The target is a DUF4476 domain-containing protein from Cytophagales.

Target sequence: MQQITTTMMLTWVCLLSLEISGSGLQAYAQECKQPMSELVFNQHKQQLERESFEEDRMKMATTFIKQQKCMKVSQVKSVIKMLNFEDNQLAFAKLAYQFVHDPENYQEVIAIFTEAPTRKTLTRFISKRK

Starting binder sequence: NNDDNDPNDDEDVIELKKALAAAEVKVQKALSAAERKRHSSQFKMVFRKLVGMYRKNPGLDPALLVAQAEPQFREVAAQ

Co-folded model of the target and the binder:
């Protein structure tokens, strides 16, 4: 009776569908195929500009990228430049790498940092996350 | 706290806030991250006091308020 073999073939096809639905492992690639429009980003930038305190800018920037899950390197650089302290800038650059549309351009983010130890830290962080 | 981000602020208040924030950052750059966090409420208090003084009396010269800000932020940082 060969129906068991046919059933296993069908379950194998369903397992392939589950691998495609394994979005948790592929979320970064799929979620960041369409970065936000410049209109949406400029609205966020205006909201950031109105925050007078670094802590509030950092919280707003962090919340925004976690909700949007997709930013271009050019947009990441713009947000980093609106932060005043290198520790916050580095923390945001590390976080943003997970949500970047064009990770091949991330050397442009590294280049913002004037301190060589900071650039080395960010370079090592990125090299561990392929 | 709507006073920090009031969308009805006129351009004079917006410009004062930018200048006060720049003075605050200048002082905070000498501090560690832990020191900035420890003094965070006191820095905000000075900032809000100076903005509030201007809102209560817009005849005050913003440049004089900014000149007062840096010593007051330095006093916070010295604690």
């Amino acid at each position: 009776m060969q129906q068991i073999t046919t059933t296993m073939m069908l379950t194998w096809v369903c397992l392939l569908s589950l691998e495609i639905s394994g979005s948790g492992l592929q979320a970064y690639a799929q979620e960041c195929k369409q970065p936000m429009s410049e209109l949406v980003f400029n609205q966020h930038k205006q909201q950031l500009e109105r925050e007078s305190f670094e802590e509030d800018r950092m919280k707003m920037a962090t919340t925004f990228i976690k909700q949007q899950k997709c930013m271009k390197v050019s947009q990441v650089k713009s947000v980093i430049k609106m932060l005043n302290f290198e520790d916050n800038q580095l923390a945001f650059a590390k976080l943003a790498y997970q949500f970047v549309h064009d990770p091949e351009n991330y050397q442009e983010v590294i280049a913002i940092f004037t301190e060589a130890p900071t650039r080395k830290t960010l370079t090592r962080f990125i090299s561990k996350r392929k | 706290n709507n006073d920090d981000n009031d969308p009805n602020d006129d351009e004079d208040v917006i410009e004062l806030k930018k200048a006060l924030a720049a003075a605050e950052v200048k002082v905070q750059k000498a501090l560690s991250a832990a020191e900035r966090k420890r003094h965070s409420s006191q820095f905000k208090m000075v900032f809000r006091k100076l903005v509030g003084m201007y809102r209560k009396n817009p005849g005050l010269d913003p440049a004089l308020l900014v000149a007062q800000a840096e010593p007051q932020f330095r006093e916070v940082a010295a604690q």

All structures and binding outcomes described here are computed predictions, not measurements.

## Step 1: Gln28

Changing the binder's glutamine 28 to leucine, in helix 1, is predicted to be neutral. Both side chains rest against the target's Phe85. Leucine is the more hydrophobic partner for that ring, but the binder's Val25 loses its own contact with Phe85, which may offset any gain. The starting sequence remains the best design so far.

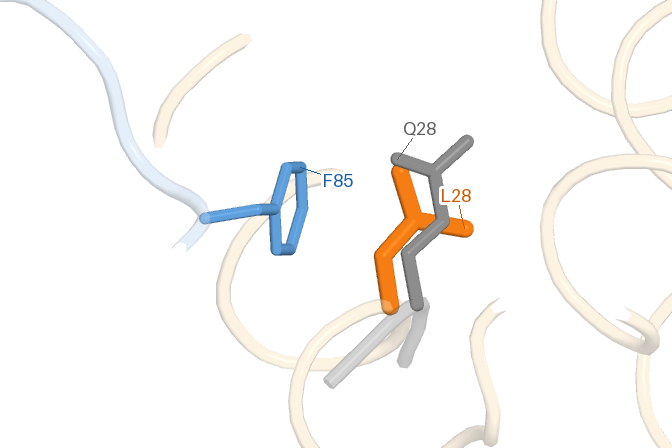
Glutamine 28 to leucine beside the target's Phe85, with the old side chain gray, the new one orange and target residues blue. Throughout, dashed lines are the polar contacts of just the one model drawn; the text counts only contacts that most of the models share.

## Step 2: Arg36

In helix 2, arginine 36 to tyrosine is predicted to be strongly deleterious. Arginine lies against the target's Phe85 and forms a salt bridge, a pairing of opposite charges, with the target's Asp87. Tyrosine offers a ring but no positive charge, and the variant has no reliable placement on the target. Arg36 stays.

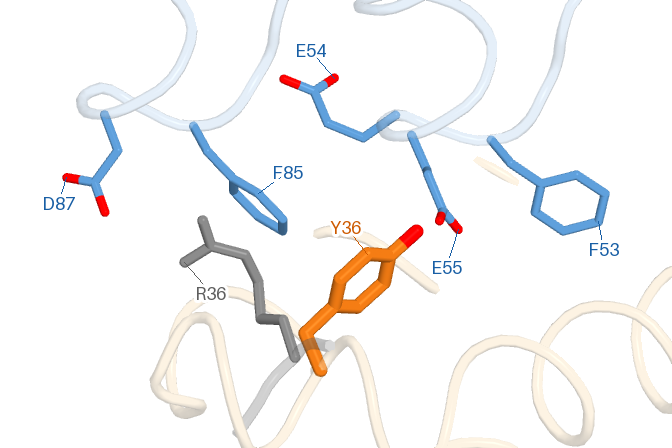
Arginine 36 to tyrosine, with the target's Phe53, Glu55, Phe85 and Asp87.

## Step 3: Arg48

A strongly deleterious effect is predicted for arginine 48 to asparagine, also in helix 2. Arg48 only grazes the target's Phe53, yet without it the binding arrangement becomes uncertain. So light a contact does not explain the result, though lost positive charge or a less stable helix might. The substitution is dropped.

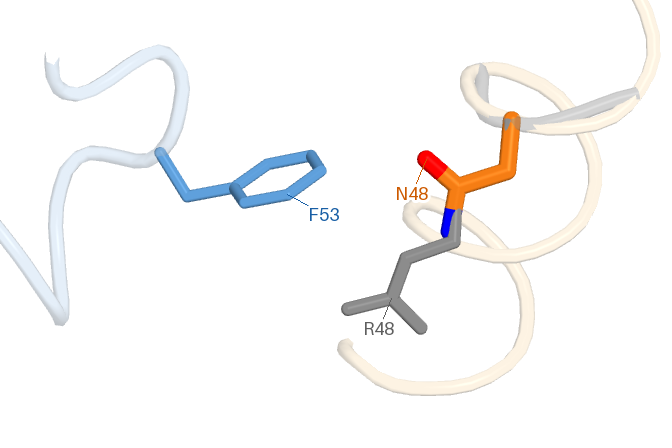
Arginine 48 to asparagine, overlaid on the earlier pose near the target's Phe53.

## Step 4: Lys44

Replacing lysine 44 with leucine in helix 2 is predicted to be strongly deleterious. Lysine leans on the target's Phe53 while its charged tip pairs with the target's Glu55. Leucine could supply hydrophobic contact but not the salt bridge, which may be why no dependable complex emerges. Lys44 is retained.

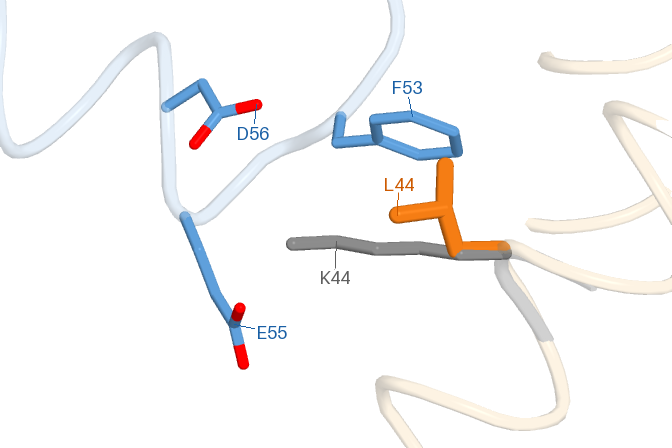
Lysine 44 to leucine, overlaid on the earlier pose with the target's Phe53, Glu55 and Asp56.

## Step 5: Asp4

Aspartate 4 to leucine, in the binder's N-terminal loop, is predicted to be deleterious. The old and new residues both touch the target's Phe53, so the contacts leave the decline unexplained. A greasier side chain beside an aromatic ring is not automatically an improvement, and Asp4 is kept.

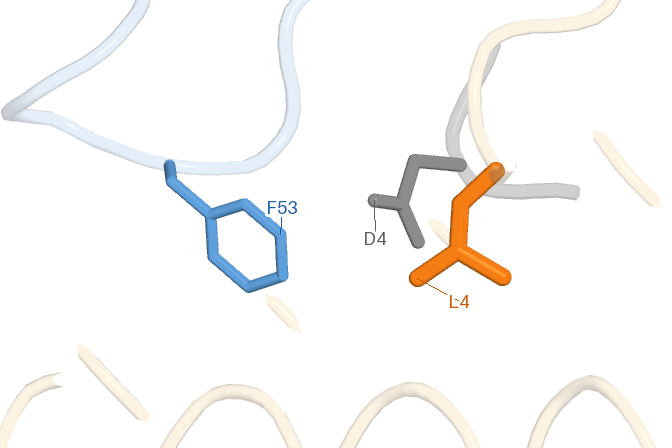
Aspartate 4 to leucine next to the target's Phe53.

## Step 6: Phe47

For phenylalanine 47 to methionine, in helix 2, the prediction is strongly deleterious. Phe47 sits against the target's Ser52 and Phe53, whereas the methionine variant cannot be positioned with any certainty. Methionine is hydrophobic too, so the broad, rigid face of the ring may be what matters. The design keeps Phe47.

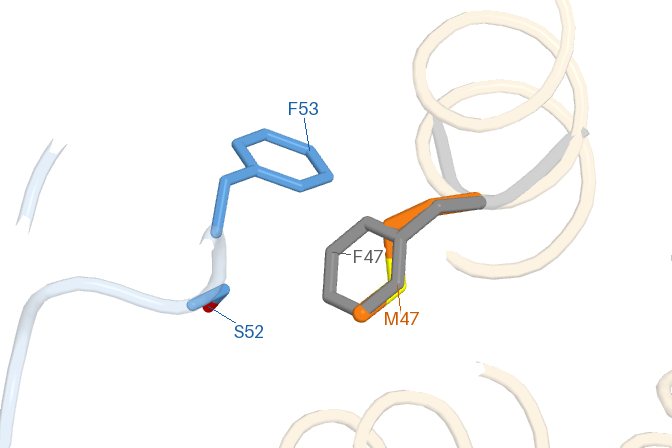
Phenylalanine 47 to methionine, overlaid on the earlier pose with the target's Ser52 and Phe53.

## Step 7: Lys17

The substitution of lysine 17 to serine in helix 1 is predicted to be deleterious. Either residue just brushes the target's Ser52, and the changes appear elsewhere. The binder's Lys44 gains a salt bridge to the target's Asp56, but its Asp4 leaves the target's Phe53, its Lys29 leaves Phe85, and its Asn5 loses a hydrogen bond to Glu51. Those losses seem to outweigh the gain, and serine is not adopted.

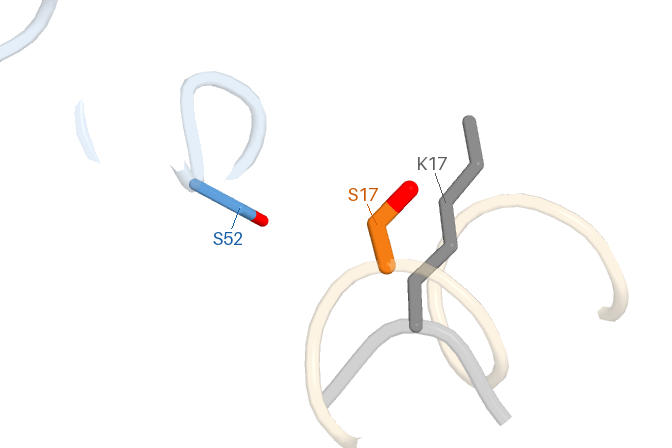
Lysine 17 to serine near the target's Ser52.

## Step 8: Arg36

Arginine 36 to isoleucine is predicted to be strongly deleterious. Short, branched and uncharged, isoleucine cannot reproduce arginine's pairing with the target's Asp87, even if it could touch Phe85. As with tyrosine, the binder finds no well-defined position, and the best design so far is unchanged.

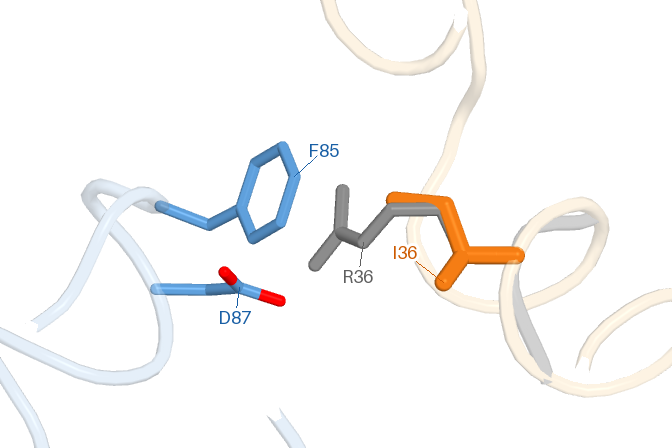
Arginine 36 to isoleucine, overlaid on the earlier pose with the target's Phe85 and Asp87.

## Step 9: Lys44

With lysine 44 to aspartate, the predicted effect is strongly deleterious. An acid now stands where lysine paired with the target's Glu55, and it has little carbon chain to lay against Phe53. No trustworthy binding mode results. Repulsion may contribute, but uncharged leucine also fared badly, so the missing positive charge is the likelier shared cause. Lysine stays.

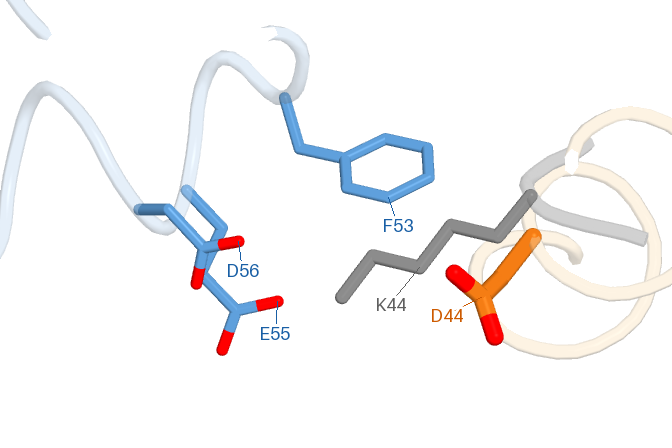
Lysine 44 to aspartate, with the target's Phe53, Glu55 and Asp56.

## Step 10: Val25

Valine 25 to glutamate, in helix 1, is predicted to be strongly deleterious. Valine nestles against the target's Asn84 and Phe85; with glutamate, the location of the binder is unresolved. A longer, charged side chain probably fits poorly in this close contact with a nonpolar ring. The substitution is discarded.

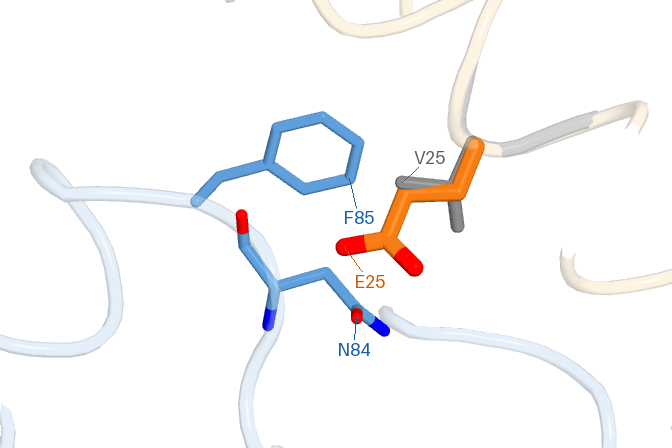
Valine 25 to glutamate, overlaid on the earlier pose with the target's Asn84 and Phe85.

## Step 11: Val25

The prediction for valine 25 to histidine is strongly deleterious. Histidine touches the target's Phe85 and Asp87 and hydrogen-bonds to the latter, but valine's contact with Asn84 is gone and the binder shifts. Although the binder's Lys44 picks up a salt bridge to the target's Asp56, its Gln28 and Lys29 come away from Phe85, and its Asn5 no longer hydrogen-bonds to Glu51.

New polar bonds can thus accompany a worse design overall. Together with glutamate, histidine suggests that this position suits a compact, nonpolar residue. Val25 remains.

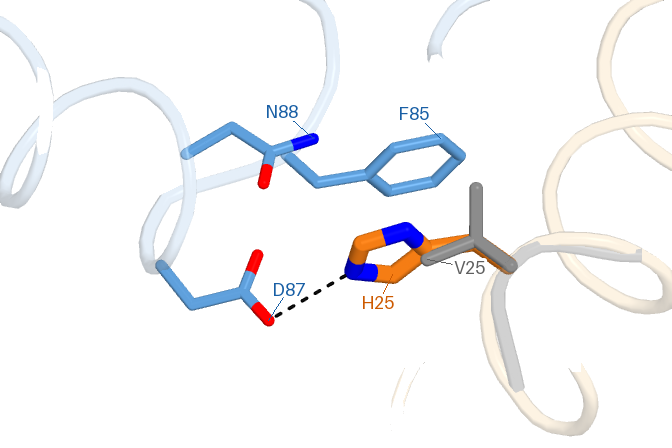
Valine 25 to histidine, with the old binder overlaid on the new pose beside the target's Phe85, Asp87 and Asn88.

## Step 12: Phe47

Exchanging phenylalanine 47 for leucine is predicted to be strongly deleterious. The ring's contacts with the target's Ser52 and Phe53 give way to an uncertain complex. Neither flexible methionine nor branched leucine stands in for phenylalanine, which points to a need for its size or flat aromatic shape. Phe47 is retained.

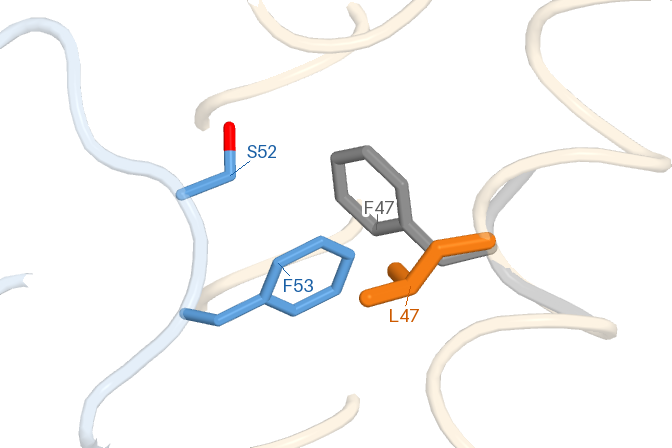
Phenylalanine 47 to leucine, overlaid on the earlier pose with the target's Ser52 and Phe53.

## Step 13: Arg36

Arginine 36 to phenylalanine is predicted to have a strongly deleterious effect. A ring could in principle stack on the target's Phe85, but it offers Asp87 no charge, and no convincing arrangement is found. Tyrosine behaved alike, so its hydroxyl was probably not the problem. Arginine is kept.

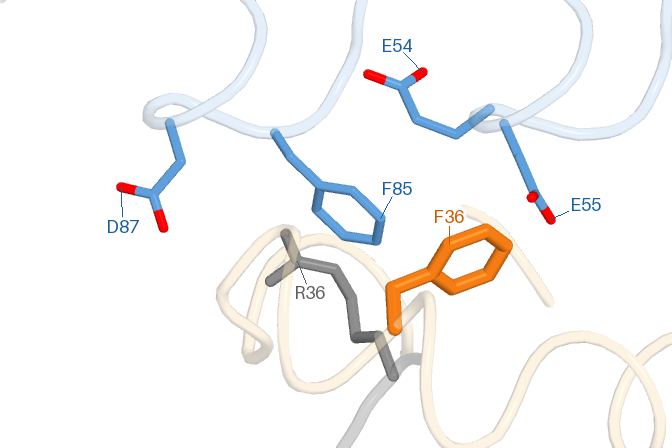
Arginine 36 to phenylalanine, with the target's Glu54, Glu55, Phe85 and Asp87.

## Step 14: Lys44

Turning lysine 44 to glutamate is predicted to be strongly deleterious. Glutamate is longer than aspartate and might better mimic lysine's contact with the target's Phe53, but it still presents a negative charge to Glu55. The binder's placement is again unreliable, so extra length does not appear to help. The design keeps its lysine.

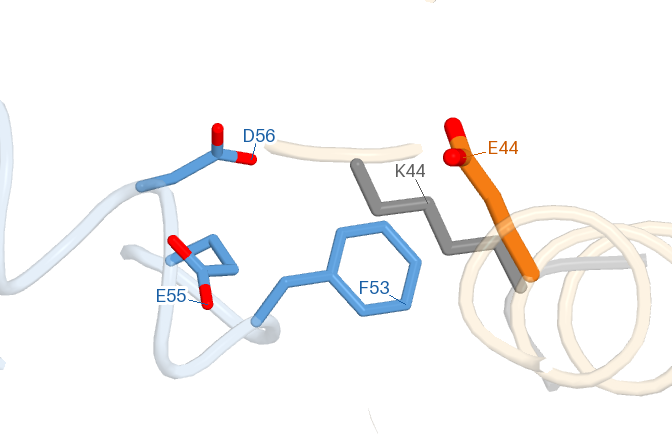
Lysine 44 to glutamate, with the target's Phe53, Glu55 and Asp56.

## Step 15: Lys17

For lysine 17 to tyrosine, a strongly deleterious outcome is predicted. Lysine makes only glancing contact with the target's Ser52, yet the tyrosine variant has no clear binding position. Since both a small and a bulky replacement do worse, lysine's charge or its support of the helix may matter, though the contacts cannot settle this. Lys17 stays.

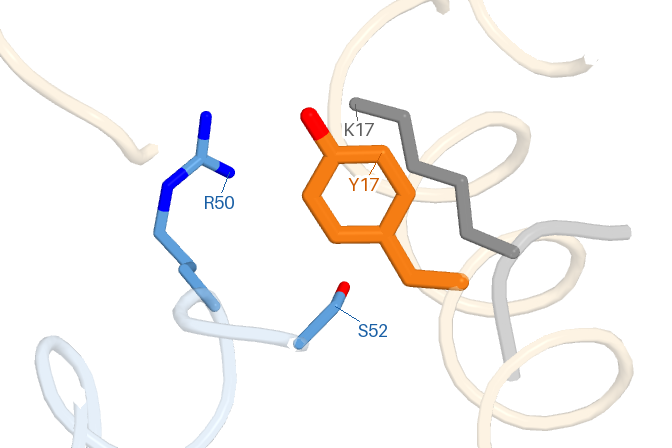
Lysine 17 to tyrosine near the target's Arg50 and Ser52.

## Step 16: Arg36

Arginine 36 to glutamate is predicted to be strongly deleterious. It puts a negative charge where arginine bridged to the target's Asp87 and covered Phe85, and the modelled complex is doubtful. Aromatic, aliphatic and acidic replacements all lack arginine's long, positively charged side chain, the simplest explanation for their similar outcomes. Glutamate is not carried forward.

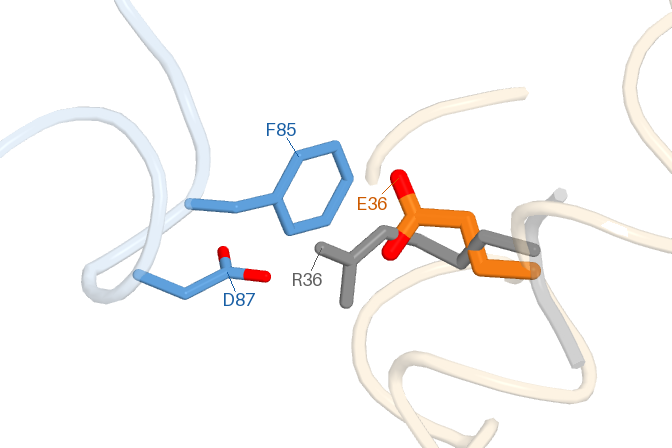
Arginine 36 to glutamate, overlaid on the earlier pose with the target's Phe85 and Asp87.

## Step 17: Lys44

When lysine 44 is changed to asparagine, the effect is predicted to be strongly deleterious. Asparagine can donate hydrogen bonds, but it lacks the charge and reach with which lysine engages the target's Glu55 and Phe53. The variant settles into no credible arrangement, suggesting that polarity alone is insufficient. The starting sequence is still the best design so far.

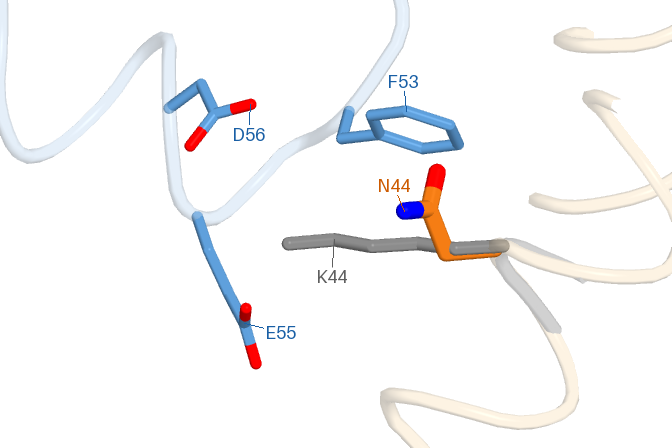
Lysine 44 to asparagine, overlaid on the earlier pose with the target's Phe53, Glu55 and Asp56.

## Step 18: Pro71

Proline 71 to alanine, in helix 3, is predicted to be beneficial. Neither residue makes lasting contact with the target, although the binder's Asp4 gains a backbone hydrogen bond to the target's Ser52. Proline lacks the amide hydrogen that helices use for their internal bonding, whereas alanine favors helices, so the benefit may come indirectly from a steadier fold. This variant becomes the best design so far.

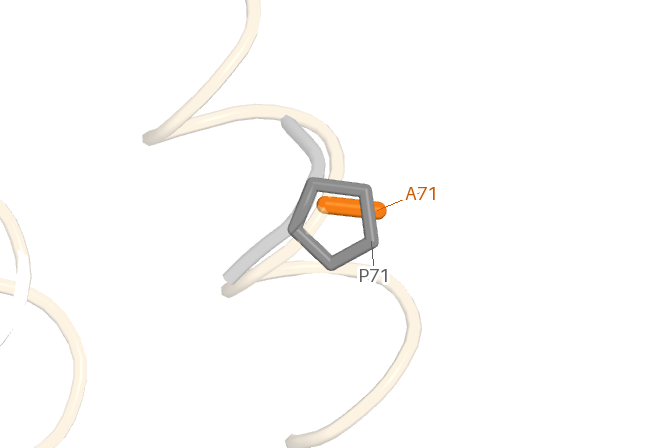
Proline 71 to alanine, with no target residue near enough to be drawn.

## Step 19: Glu24

Added to the Ala71 design, glutamate 24 to methionine in helix 1 is predicted to be strongly beneficial. Glutamate hardly reaches the target's Phe53, while methionine settles against it. A flexible, nonpolar side chain can mold to the ring, and removing an acid may also suit this acidic region of the target. The gain comes despite losing the backbone hydrogen bond between the binder's Asp4 and the target's Ser52. Met24 is carried forward.

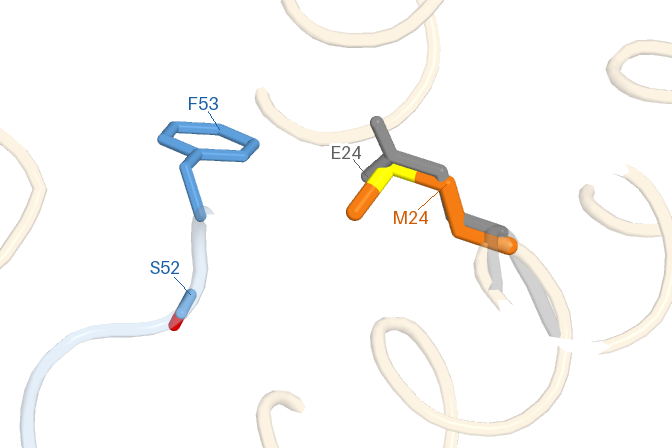
Glutamate 24 to methionine, with the target's Ser52 and Phe53.

## What this target wants from a binder

The best design overall combines Met24 and Ala71. It has a confidently modelled interface and is predicted to be much better than the start.

Final binder sequence: NNDDNDPNDDEDVIELKKALAAAMVKVQKALSAAERKRHSSQFKMVFRKLVGMYRKNPGLDPALLVAQAEAQFREVAAQ

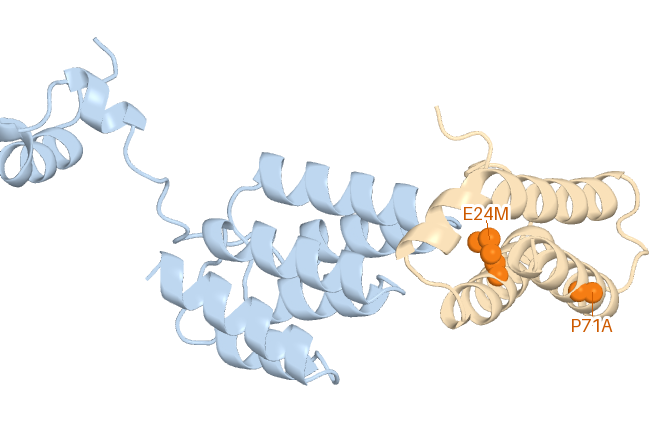
The whole final complex, with the target pale blue, the binder pale orange and the substituted side chains, Met24 and Ala71, as orange spheres.

The predictions favor a binder that covers the target's two loop phenylalanines and places a positive charge by the acid near each. Around the target's Phe53, they favor an aromatic ring at binder position 47, a flexible hydrophobic residue such as methionine at 24, and lysine at 44 to pair with the target's Glu55. Around the target's Phe85, they favor compact valine at binder position 25 and arginine at 36 to pair with the target's Asp87. The binder's Gln28 and Lys29 also flank that ring, with leucine tolerated at 28.

In supporting roles, the binder's Ser40 hydrogen-bonds to the target's Glu55, and its Asn5 to Arg50 and Glu51, though neither position was varied. Within the binder, the predictions also favor keeping Asp4, Lys17 and Arg48, and using alanine over proline at 71. They argue against uncharged or acidic residues at 36 and 44, larger polar residues at 25, and giving up the ring at 47.